Substitutions in a nanobody designed against a YlbF family regulator

The target was a YlbF family regulator from Coprobacillaceae, possibly a single domain of it.

Target sequence: MIYDSIKELIDAIKEEECFKNYHSSLSVFDHPDVKSLMNEMNRLKEEKEDLARFGSYCDTSHIQQRITDIRRELYRLPEMNAYLESYSELNKMLDEITDIVFDDISDELAKGRIGRSYARYSR

Starting nanobody (VHH), numbered sequentially along the chain: QVQLQESGGGLVQPGGSLRLSCAASGSFFYIEDYGWYRQPPGKQREWVATISSRRNTKYADSVKGRFAISRDNAKNTVYLQMNDLKPEDTAVYYCNADGWLGESWGQGTQVTVSS

Computed backbone of the complex, before any changes:
Amino acid sequence: MIYDSIKELIDAIKEEECFKNYHSSLSVFDHPDVKSLMNEMNRLKEEKEDLARFGSYCDTSHIQQRITDIRRELYRLPEMNAYLESYSELNKMLDEITDIVFDDISDELAKGRIGRSYARYSR
Amino acid sequence: QVQLQESGGGLVQPGGSLRLSCAASGSFFYIEDYGWYRQPPGKQREWVATISSRRNTKYADSVKGRFAISRDNAKNTVYLQMNDLKPEDTAVYYCNADGWLGESWGQGTQVTVSS
């Protein structure tokens, strides 16, 4: 029963306009230049993360500037703008669904409160 | 550009708690990463925590287990819950957005941990 309901939810999500727009926009990643820039950006993010472990004595400003420059270059493409807008809308919908599910479950757990204080509702 | 406004700083005793808020305005909040940094007196700015658009969190070792970063995407707001505060946590705390429209910083909010 629960897995049938989950499948129905997934099917409903796939029928939403924001999902269809997101799905159709993924073709922007077929372009080799977009792939190359995204791969470079991902490597730079990993490098920045590794250096952050050393606290304030590592300067990552040049890494951040290159990440910003890559994003700016990608953002000039109309197809990339369509992707970012649809991806943002899809994430908004998924967040709303998640919030509804966890909000109801958190309320029930708070009612069962044996030995625990529960001040926040999110997971 | 994303505009960021911090609030929630103040004076607190050691062992106390404080929650910082960062209100964001601008596009693409739902797909952008946010972070908190701090600048202790006389020291360089240092990373504290990051939260991704998918709510994956990372923390500096010095705050792990005591601080929690979170986001309320419906309110375009990022939080830093700070528990078990210590004098070495005294700093100006800055919200940071690393977004598709550029990197942005808030003006900072002072947190002072003193008895």

Every structure and binding outcome described here was computed, and none was measured experimentally.

The first mutant, Ser52Asn + Glu103Tyr, improved on the starting nanobody in predicted affinity. Position 52 in CDR2 had no stable contact with the target as either residue. In CDR3, Tyr103 rested against target Gln64, as the glutamate had, while binder Asp98 lost a backbone hydrogen bond to target Arg71. These contacts did not explain the gain, and neither substitution could be credited alone. Both were kept, and this mutant became the working design.

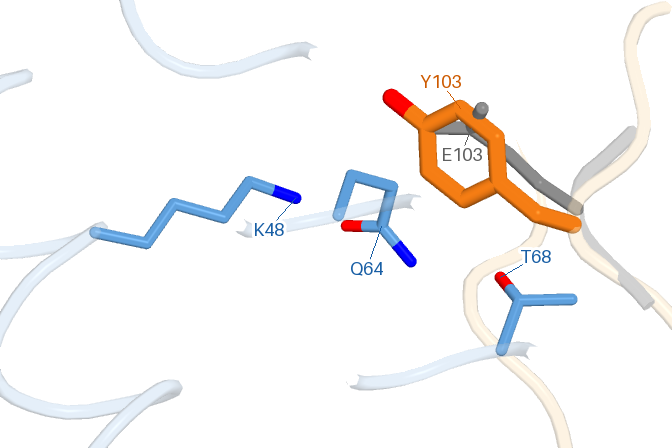
Glu103Tyr near target Lys48, Gln64 and Thr68, with the old side chain in gray, the new one in orange and target residues in blue. In every panel, a dashed line is a polar contact in that particular model; the text goes by what most predictions agree on, which may be fewer bonds.

Under Tyr30Trp + Asp33Trp + Asp98His, predicted binding was far worse, and the complex could not be modelled with confidence. In CDR1, Tyr30 had lain against target Asn91, Lys92 and Asp95, and Asp33 had only grazed target Lys45. Asp98 in CDR3 had formed a hydrogen bond with target Gln64 and a salt bridge with Arg71. Added bulk and the removal of negative charge near basic residues may both have contributed. The working design was unchanged.

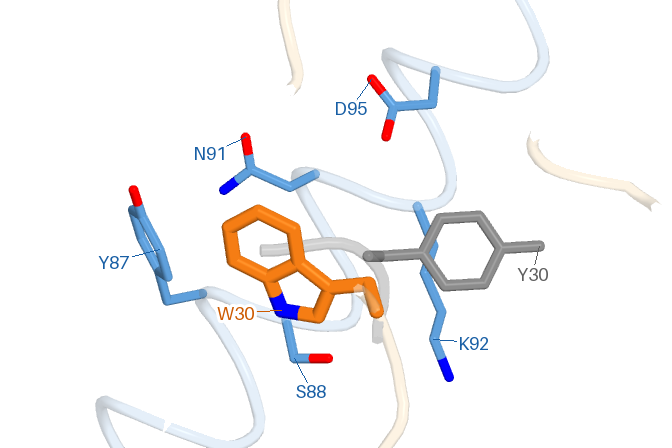
Tyr30Trp with target Tyr87, Ser88, Asn91, Lys92 and Asp95.

Incorporating Arg55Gly + Trp100Met was predicted to reduce affinity sharply, and no reliable pose emerged. Arg55 in CDR2 had paired with target Asp95, while Trp100 in CDR3 had nestled among target Met38, Met41, Arg71, Leu74, Met80 and Leu84. Glycine cannot form a salt bridge, and methionine, although hydrophobic, lacks the broad, rigid face of an indole. Either loss could have mattered, and both substitutions were dropped.

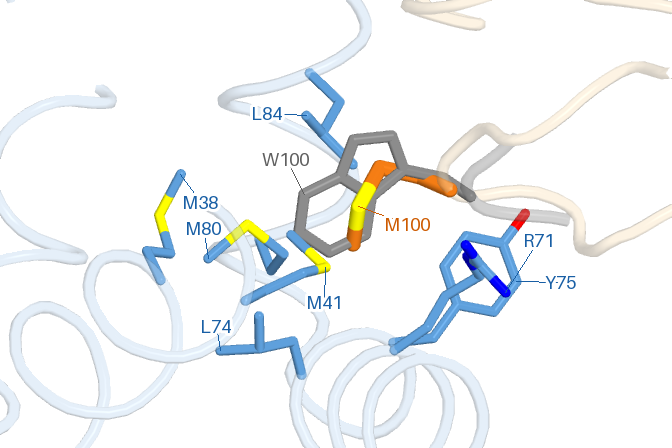
Trp100Met among target Met38, Met41, Arg71, Leu74, Met80 and Leu84.

For Phe28Leu + Ile31Arg, both in CDR1, computed affinity fell far below that of the working design. Phe28 had covered target Tyr75, Leu84 and Glu85, whereas leucine only brushed Ser88. Arg31 retained the isoleucine's contacts with target Leu84 and Tyr87 but not those with Ser88 and Asn91, although binder Tyr30 now reached Ser88. A smaller side chain and a charged one probably suited this partly nonpolar helical surface less well. The pair was discarded.

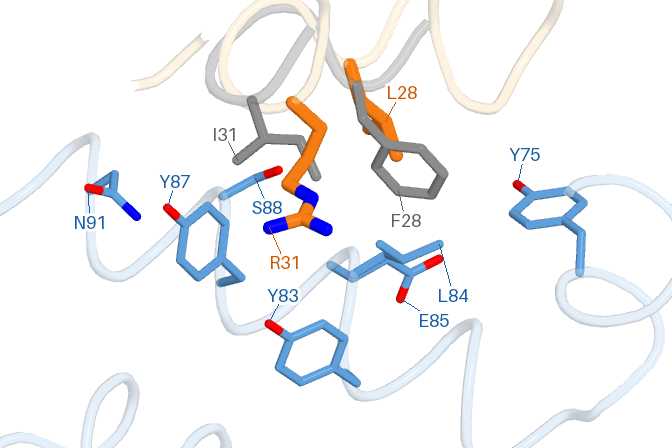
Phe28Leu and Ile31Arg with target Tyr75, Leu84, Glu85, Tyr87, Ser88 and Asn91.

With Tyr103Thr, modelled binding was worse. Threonine scarcely reached target Gln64, against which the tyrosine had packed, and the nanobody shifted. Binder Phe28 lost target Tyr75 and Leu84, and Ile31 lost Asn91. In exchange, binder Asp61 formed a salt bridge with target Arg53, and binder Asn73 packed against target Asp95. The decline may have owed more to this rearrangement than to the local loss at Gln64. Tyr103 was retained.

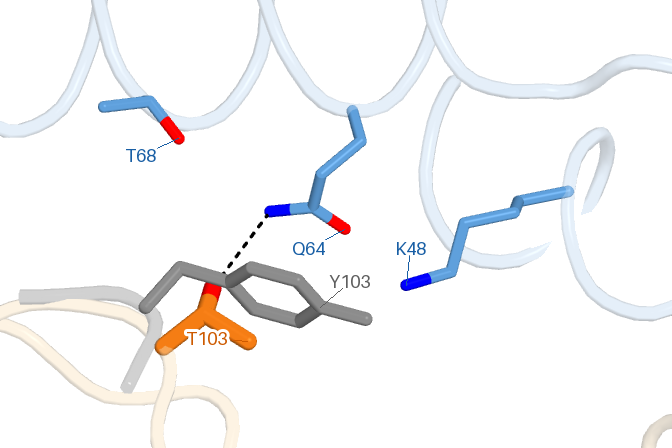
Tyr103Thr near target Lys48, Gln64 and Thr68.

Introducing Asp98Tyr was expected to lower affinity greatly, and the model gave no dependable placement of the nanobody. This single substitution removed the carboxylate that had engaged target Gln64 and Arg71. A large, neutral ring cannot replace that salt bridge, which suggested that this polar site favored a compact acid. Asp98 stayed.

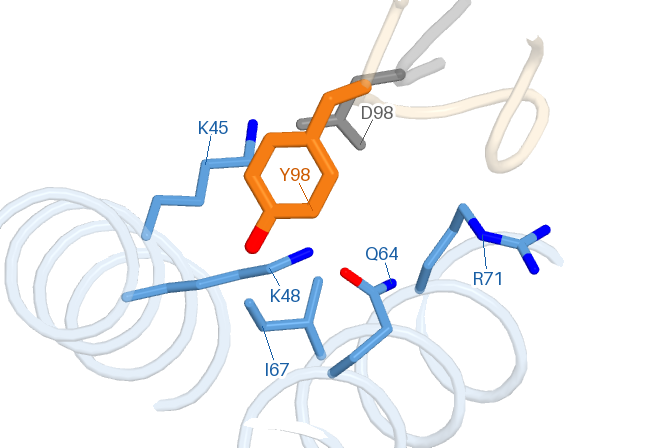
Asp98Tyr with target Lys45, Lys48, Gln64, Ile67 and Arg71.

Asp33Met + Gly99Trp + Leu101Trp brought a large decline in predicted affinity. Met33 packed against target Glu49, whereas the aspartate had lightly touched Lys45. In CDR3, Trp99 preserved the backbone hydrogen bond to target Arg71, and Trp101 lay on Tyr75 as leucine had. The pose moved, however, and binder Phe28 lost target Tyr75, Leu84 and Glu85. Binder Tyr30 gained target Ser88, but binder Asp72 approached the like-charged target Asp99. The added bulk may have displaced the nanobody, and none of the substitutions was kept.

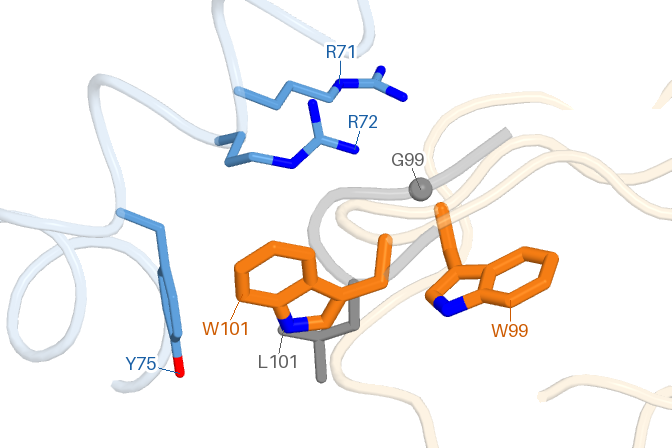
Gly99Trp and Leu101Trp near target Arg71, Arg72 and Tyr75.

Under Gly99Ser, predicted binding was better. Glycine had made a backbone hydrogen bond to target Arg71, and serine made only marginal contact with that residue, so the contacts did not account for the improvement. A small side chain might have restrained the CDR3 backbone without crowding it. This mutant became the working design.

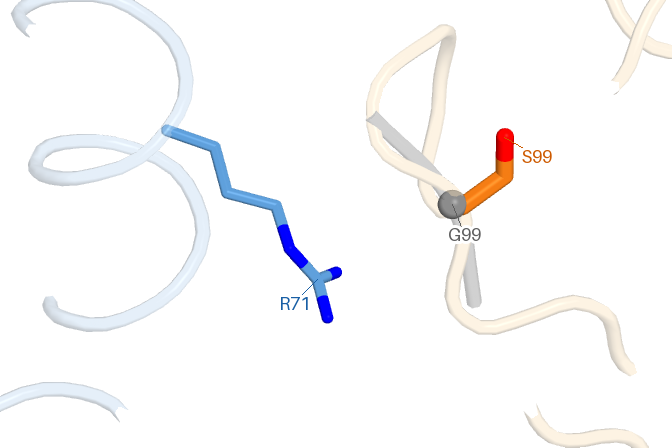
Gly99Ser beside target Arg71.

Incorporating Tyr30Ser + Arg55Lys + Lys58Tyr was predicted to raise affinity. Where Tyr30 had packed on target Asn91, Lys92 and Asp95, Ser30 hydrogen-bonded to the side chain and backbone of Ser88, touched Asn91 and bonded to it through its own backbone. Lys55 preserved the salt bridge to target Asp95. In CDR2, Tyr58 exchanged the lysine's salt bridge with target Glu49 for a hydrogen bond and lay across Glu49, Ala52 and Arg53.

As the pose adjusted, binder Asn52 gained a hydrogen bond to target Glu49 and binder Asp98 a salt bridge to Lys48, while framework Trp47 lost contact with target Arg53. The small serine may have allowed a closer polar fit, and the tyrosine offered both a ring and a hydroxyl, but their contributions were not separated. All three substitutions entered the working design.

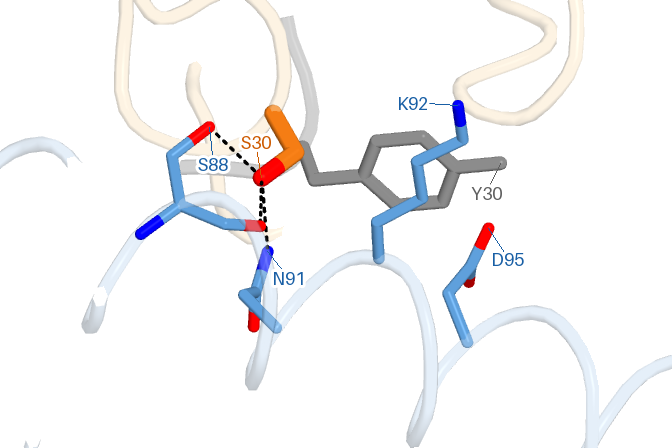
Tyr30Ser with target Ser88, Asn91, Lys92 and Asp95.

For Trp100Arg, computed affinity dropped far below that of the working design, with no trustworthy pose. The indole had occupied the largely hydrophobic pocket formed by target Met38, Met41, Leu74, Met80 and Leu84, alongside Arg71. Arginine would bring a positive charge into nonpolar surroundings and next to another arginine, a likely reason for the result. The substitution was rejected.

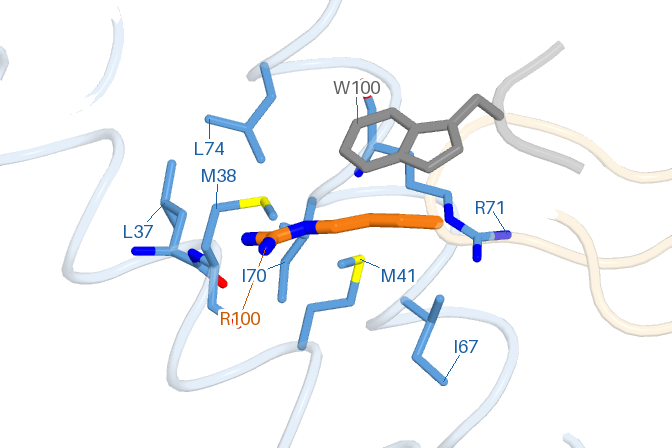
Trp100Arg, laid onto the earlier design's pose, with target Met38, Met41, Ile67, Arg71 and Leu74.

With Trp100Asp, modelled binding was far worse, and the pose was again uncertain. Aspartate could in principle pair with target Arg71, but it is too short and polar to cover the methionines and leucines. That opposite charges fared alike suggested that the pocket depended on nonpolar bulk. Trp100 was kept.

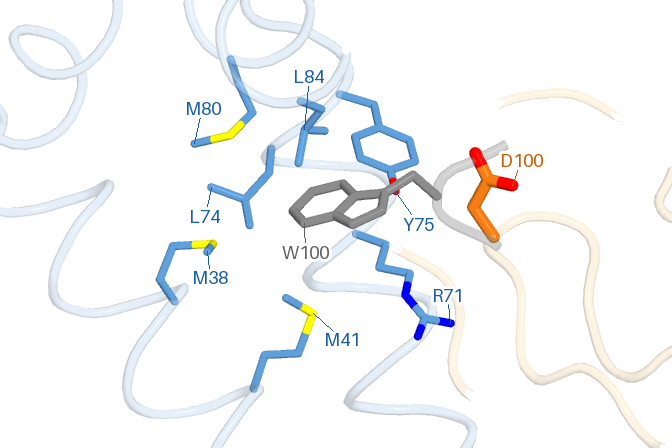
Trp100Asp with target Met38, Met41, Arg71, Leu74, Met80 and Leu84.

Introducing Ser99Trp was expected to weaken binding substantially. In the current working design, Ser99 made a backbone hydrogen bond to target Arg71, but tryptophan found no lasting contact. The nanobody shifted, taking binder Phe28 off target Leu84, Glu85 and Ser88. Binder Phe29 took over Leu84 and Glu85, and binder Glu32 paired with target Lys45, evidently without compensating. As in the earlier mutant containing Trp99, bulk here appeared to disturb the seating of CDR1. Serine remained.

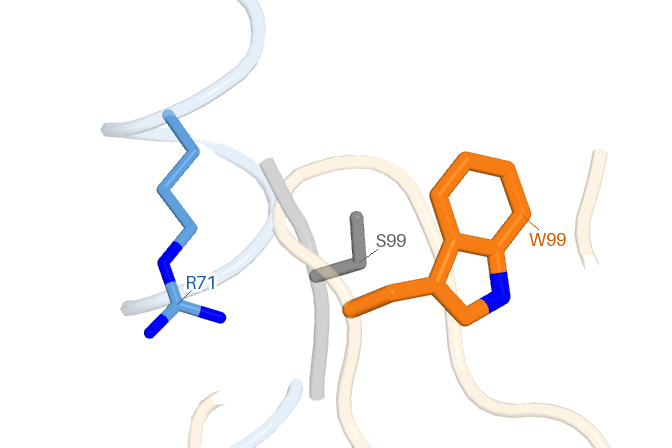
Ser99Trp beside target Arg71.

Ser30Leu + Asp98Gln + Trp100Asp gave a steep decline in predicted affinity, and no pose could be assigned confidently. Leucine lacked the hydroxyl that had bonded to target Ser88, and glutamine lacked the charge that had paired with target Lys48 and Arg71. Because Trp100Asp alone had already had a similar effect, little could be inferred about the other two substitutions. None was carried forward.

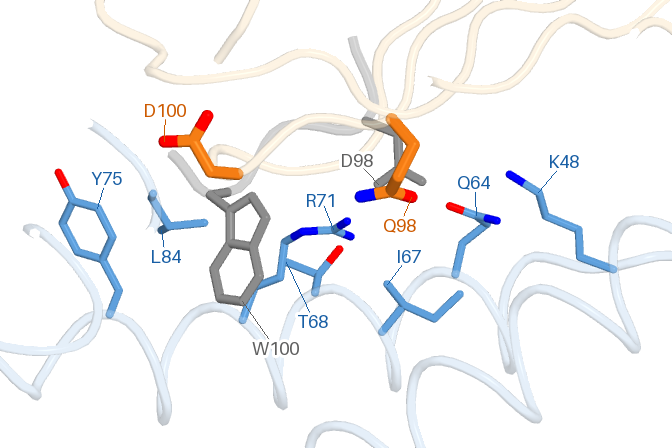
Asp98Gln and Trp100Asp with target Lys48, Gln64, Arg71, Tyr75 and Leu84.

Under Asp33Glu + Trp100Phe, predicted binding was far worse. Asp33 had paired with target Lys45 while lying near the like-charged Glu49, and the longer glutamate paired with Lys48 instead. Phe100 still touched target Arg71 and Leu84 but no longer reached Met38, Met41, Leu74 or Met80. Binder Phe28 also lost target Ser88, Ile31 lost Asn91, and Asp98 lost its backbone bond to Arg71. An underfilled pocket was a plausible cause, although a contribution from Glu33 could not be excluded. The pair was set aside.

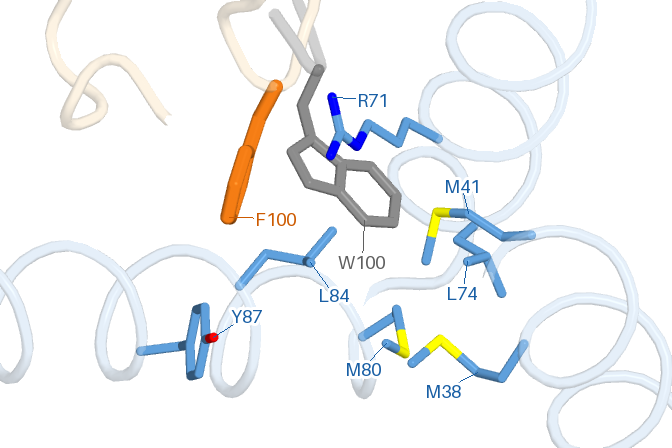
Trp100Phe with target Met38, Met41, Arg71, Leu74, Met80, Leu84 and Tyr87.

Incorporating Tyr59Leu + Tyr103Ala was predicted to leave affinity about the same. Tyr59 in CDR2 had only skimmed target Ala52, Tyr103 had rested on target Gln64, and neither replacement held a stable contact. Binder Asn52 gained packing against target Glu49, while Ser99 lost its backbone bond to target Arg71. The ring at position 103 thus seemed dispensable in this setting, consistent with the earlier threonine having acted through a change of pose. The working design was not replaced.

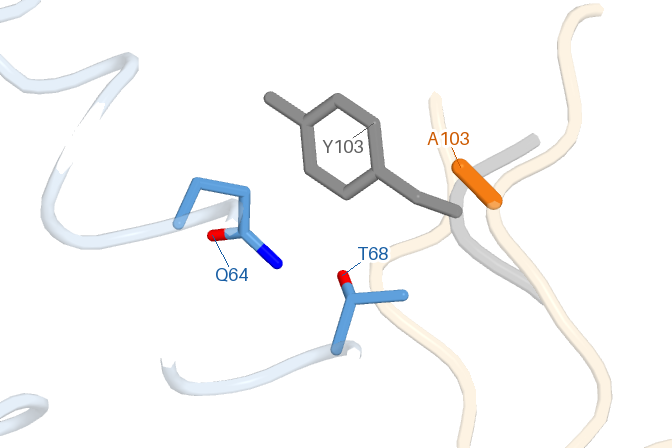
Tyr103Ala near target Gln64 and Thr68.

For Ser99Pro, computed affinity was far below that of the working design, and the model did not settle on a credible pose. Proline has no amide hydrogen and restricts backbone geometry, so it may have disrupted the bond to target Arg71 or misplaced the flanking binder residues Asp98 and Trp100. It was not adopted.

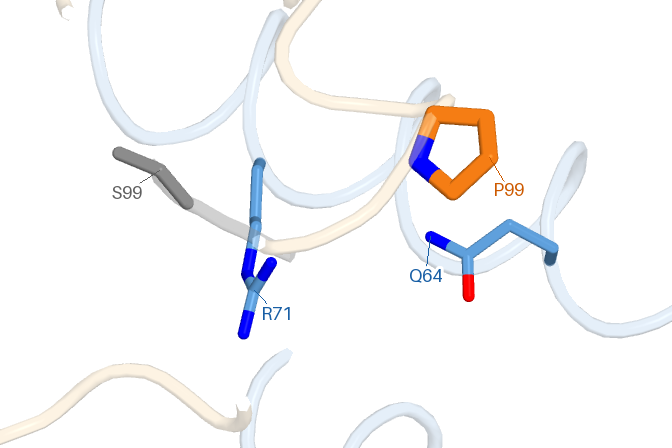
Ser99Pro, laid onto the earlier design's pose, near target Gln64 and Arg71.

The best design overall carried Tyr30Ser + Ser52Asn + Arg55Lys + Lys58Tyr + Gly99Ser + Glu103Tyr. Its interface was modelled with confidence, and its predicted binding was far better than that of the starting nanobody.

Final sequence: QVQLQESGGGLVQPGGSLRLSCAASGSFFSIEDYGWYRQPPGKQREWVATINSRKNTYYADSVKGRFAISRDNAKNTVYLQMNDLKPEDTAVYYCNADSWLGYSWGQGTQVTVSS

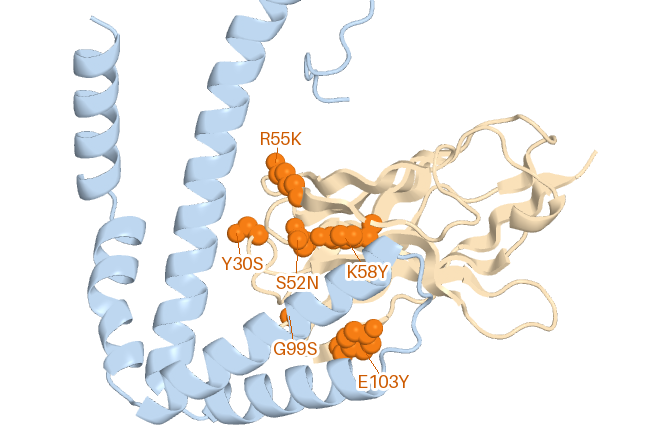
The final complex, with the target in pale blue, the binder in pale orange and side chains that differ from the start as orange spheres.

Taken together, the predictions favored a CDR3 with tryptophan at position 100, filling the target's methionine- and leucine-lined pocket, and aspartate at 98, facing target Lys48, Gln64 and Arg71. Between them, position 99 needed a small residue, with serine preferred to glycine. Evidence from combined substitutions also favored nonpolar Phe28 and Ile31 over the target helix around Leu84, a small hydrogen-bonding residue at 30 beside target Ser88, a positive charge at 55 opposite target Asp95, and tyrosine at 58 across target Glu49, Ala52 and Arg53. Positions 59 and 103 appeared more tolerant, although threonine at 103 was unfavorable. The predictions argued against charged or smaller residues at 100, loss of the acid at 98, tryptophan or proline at 99, and changes that pulled Phe28 away from the target.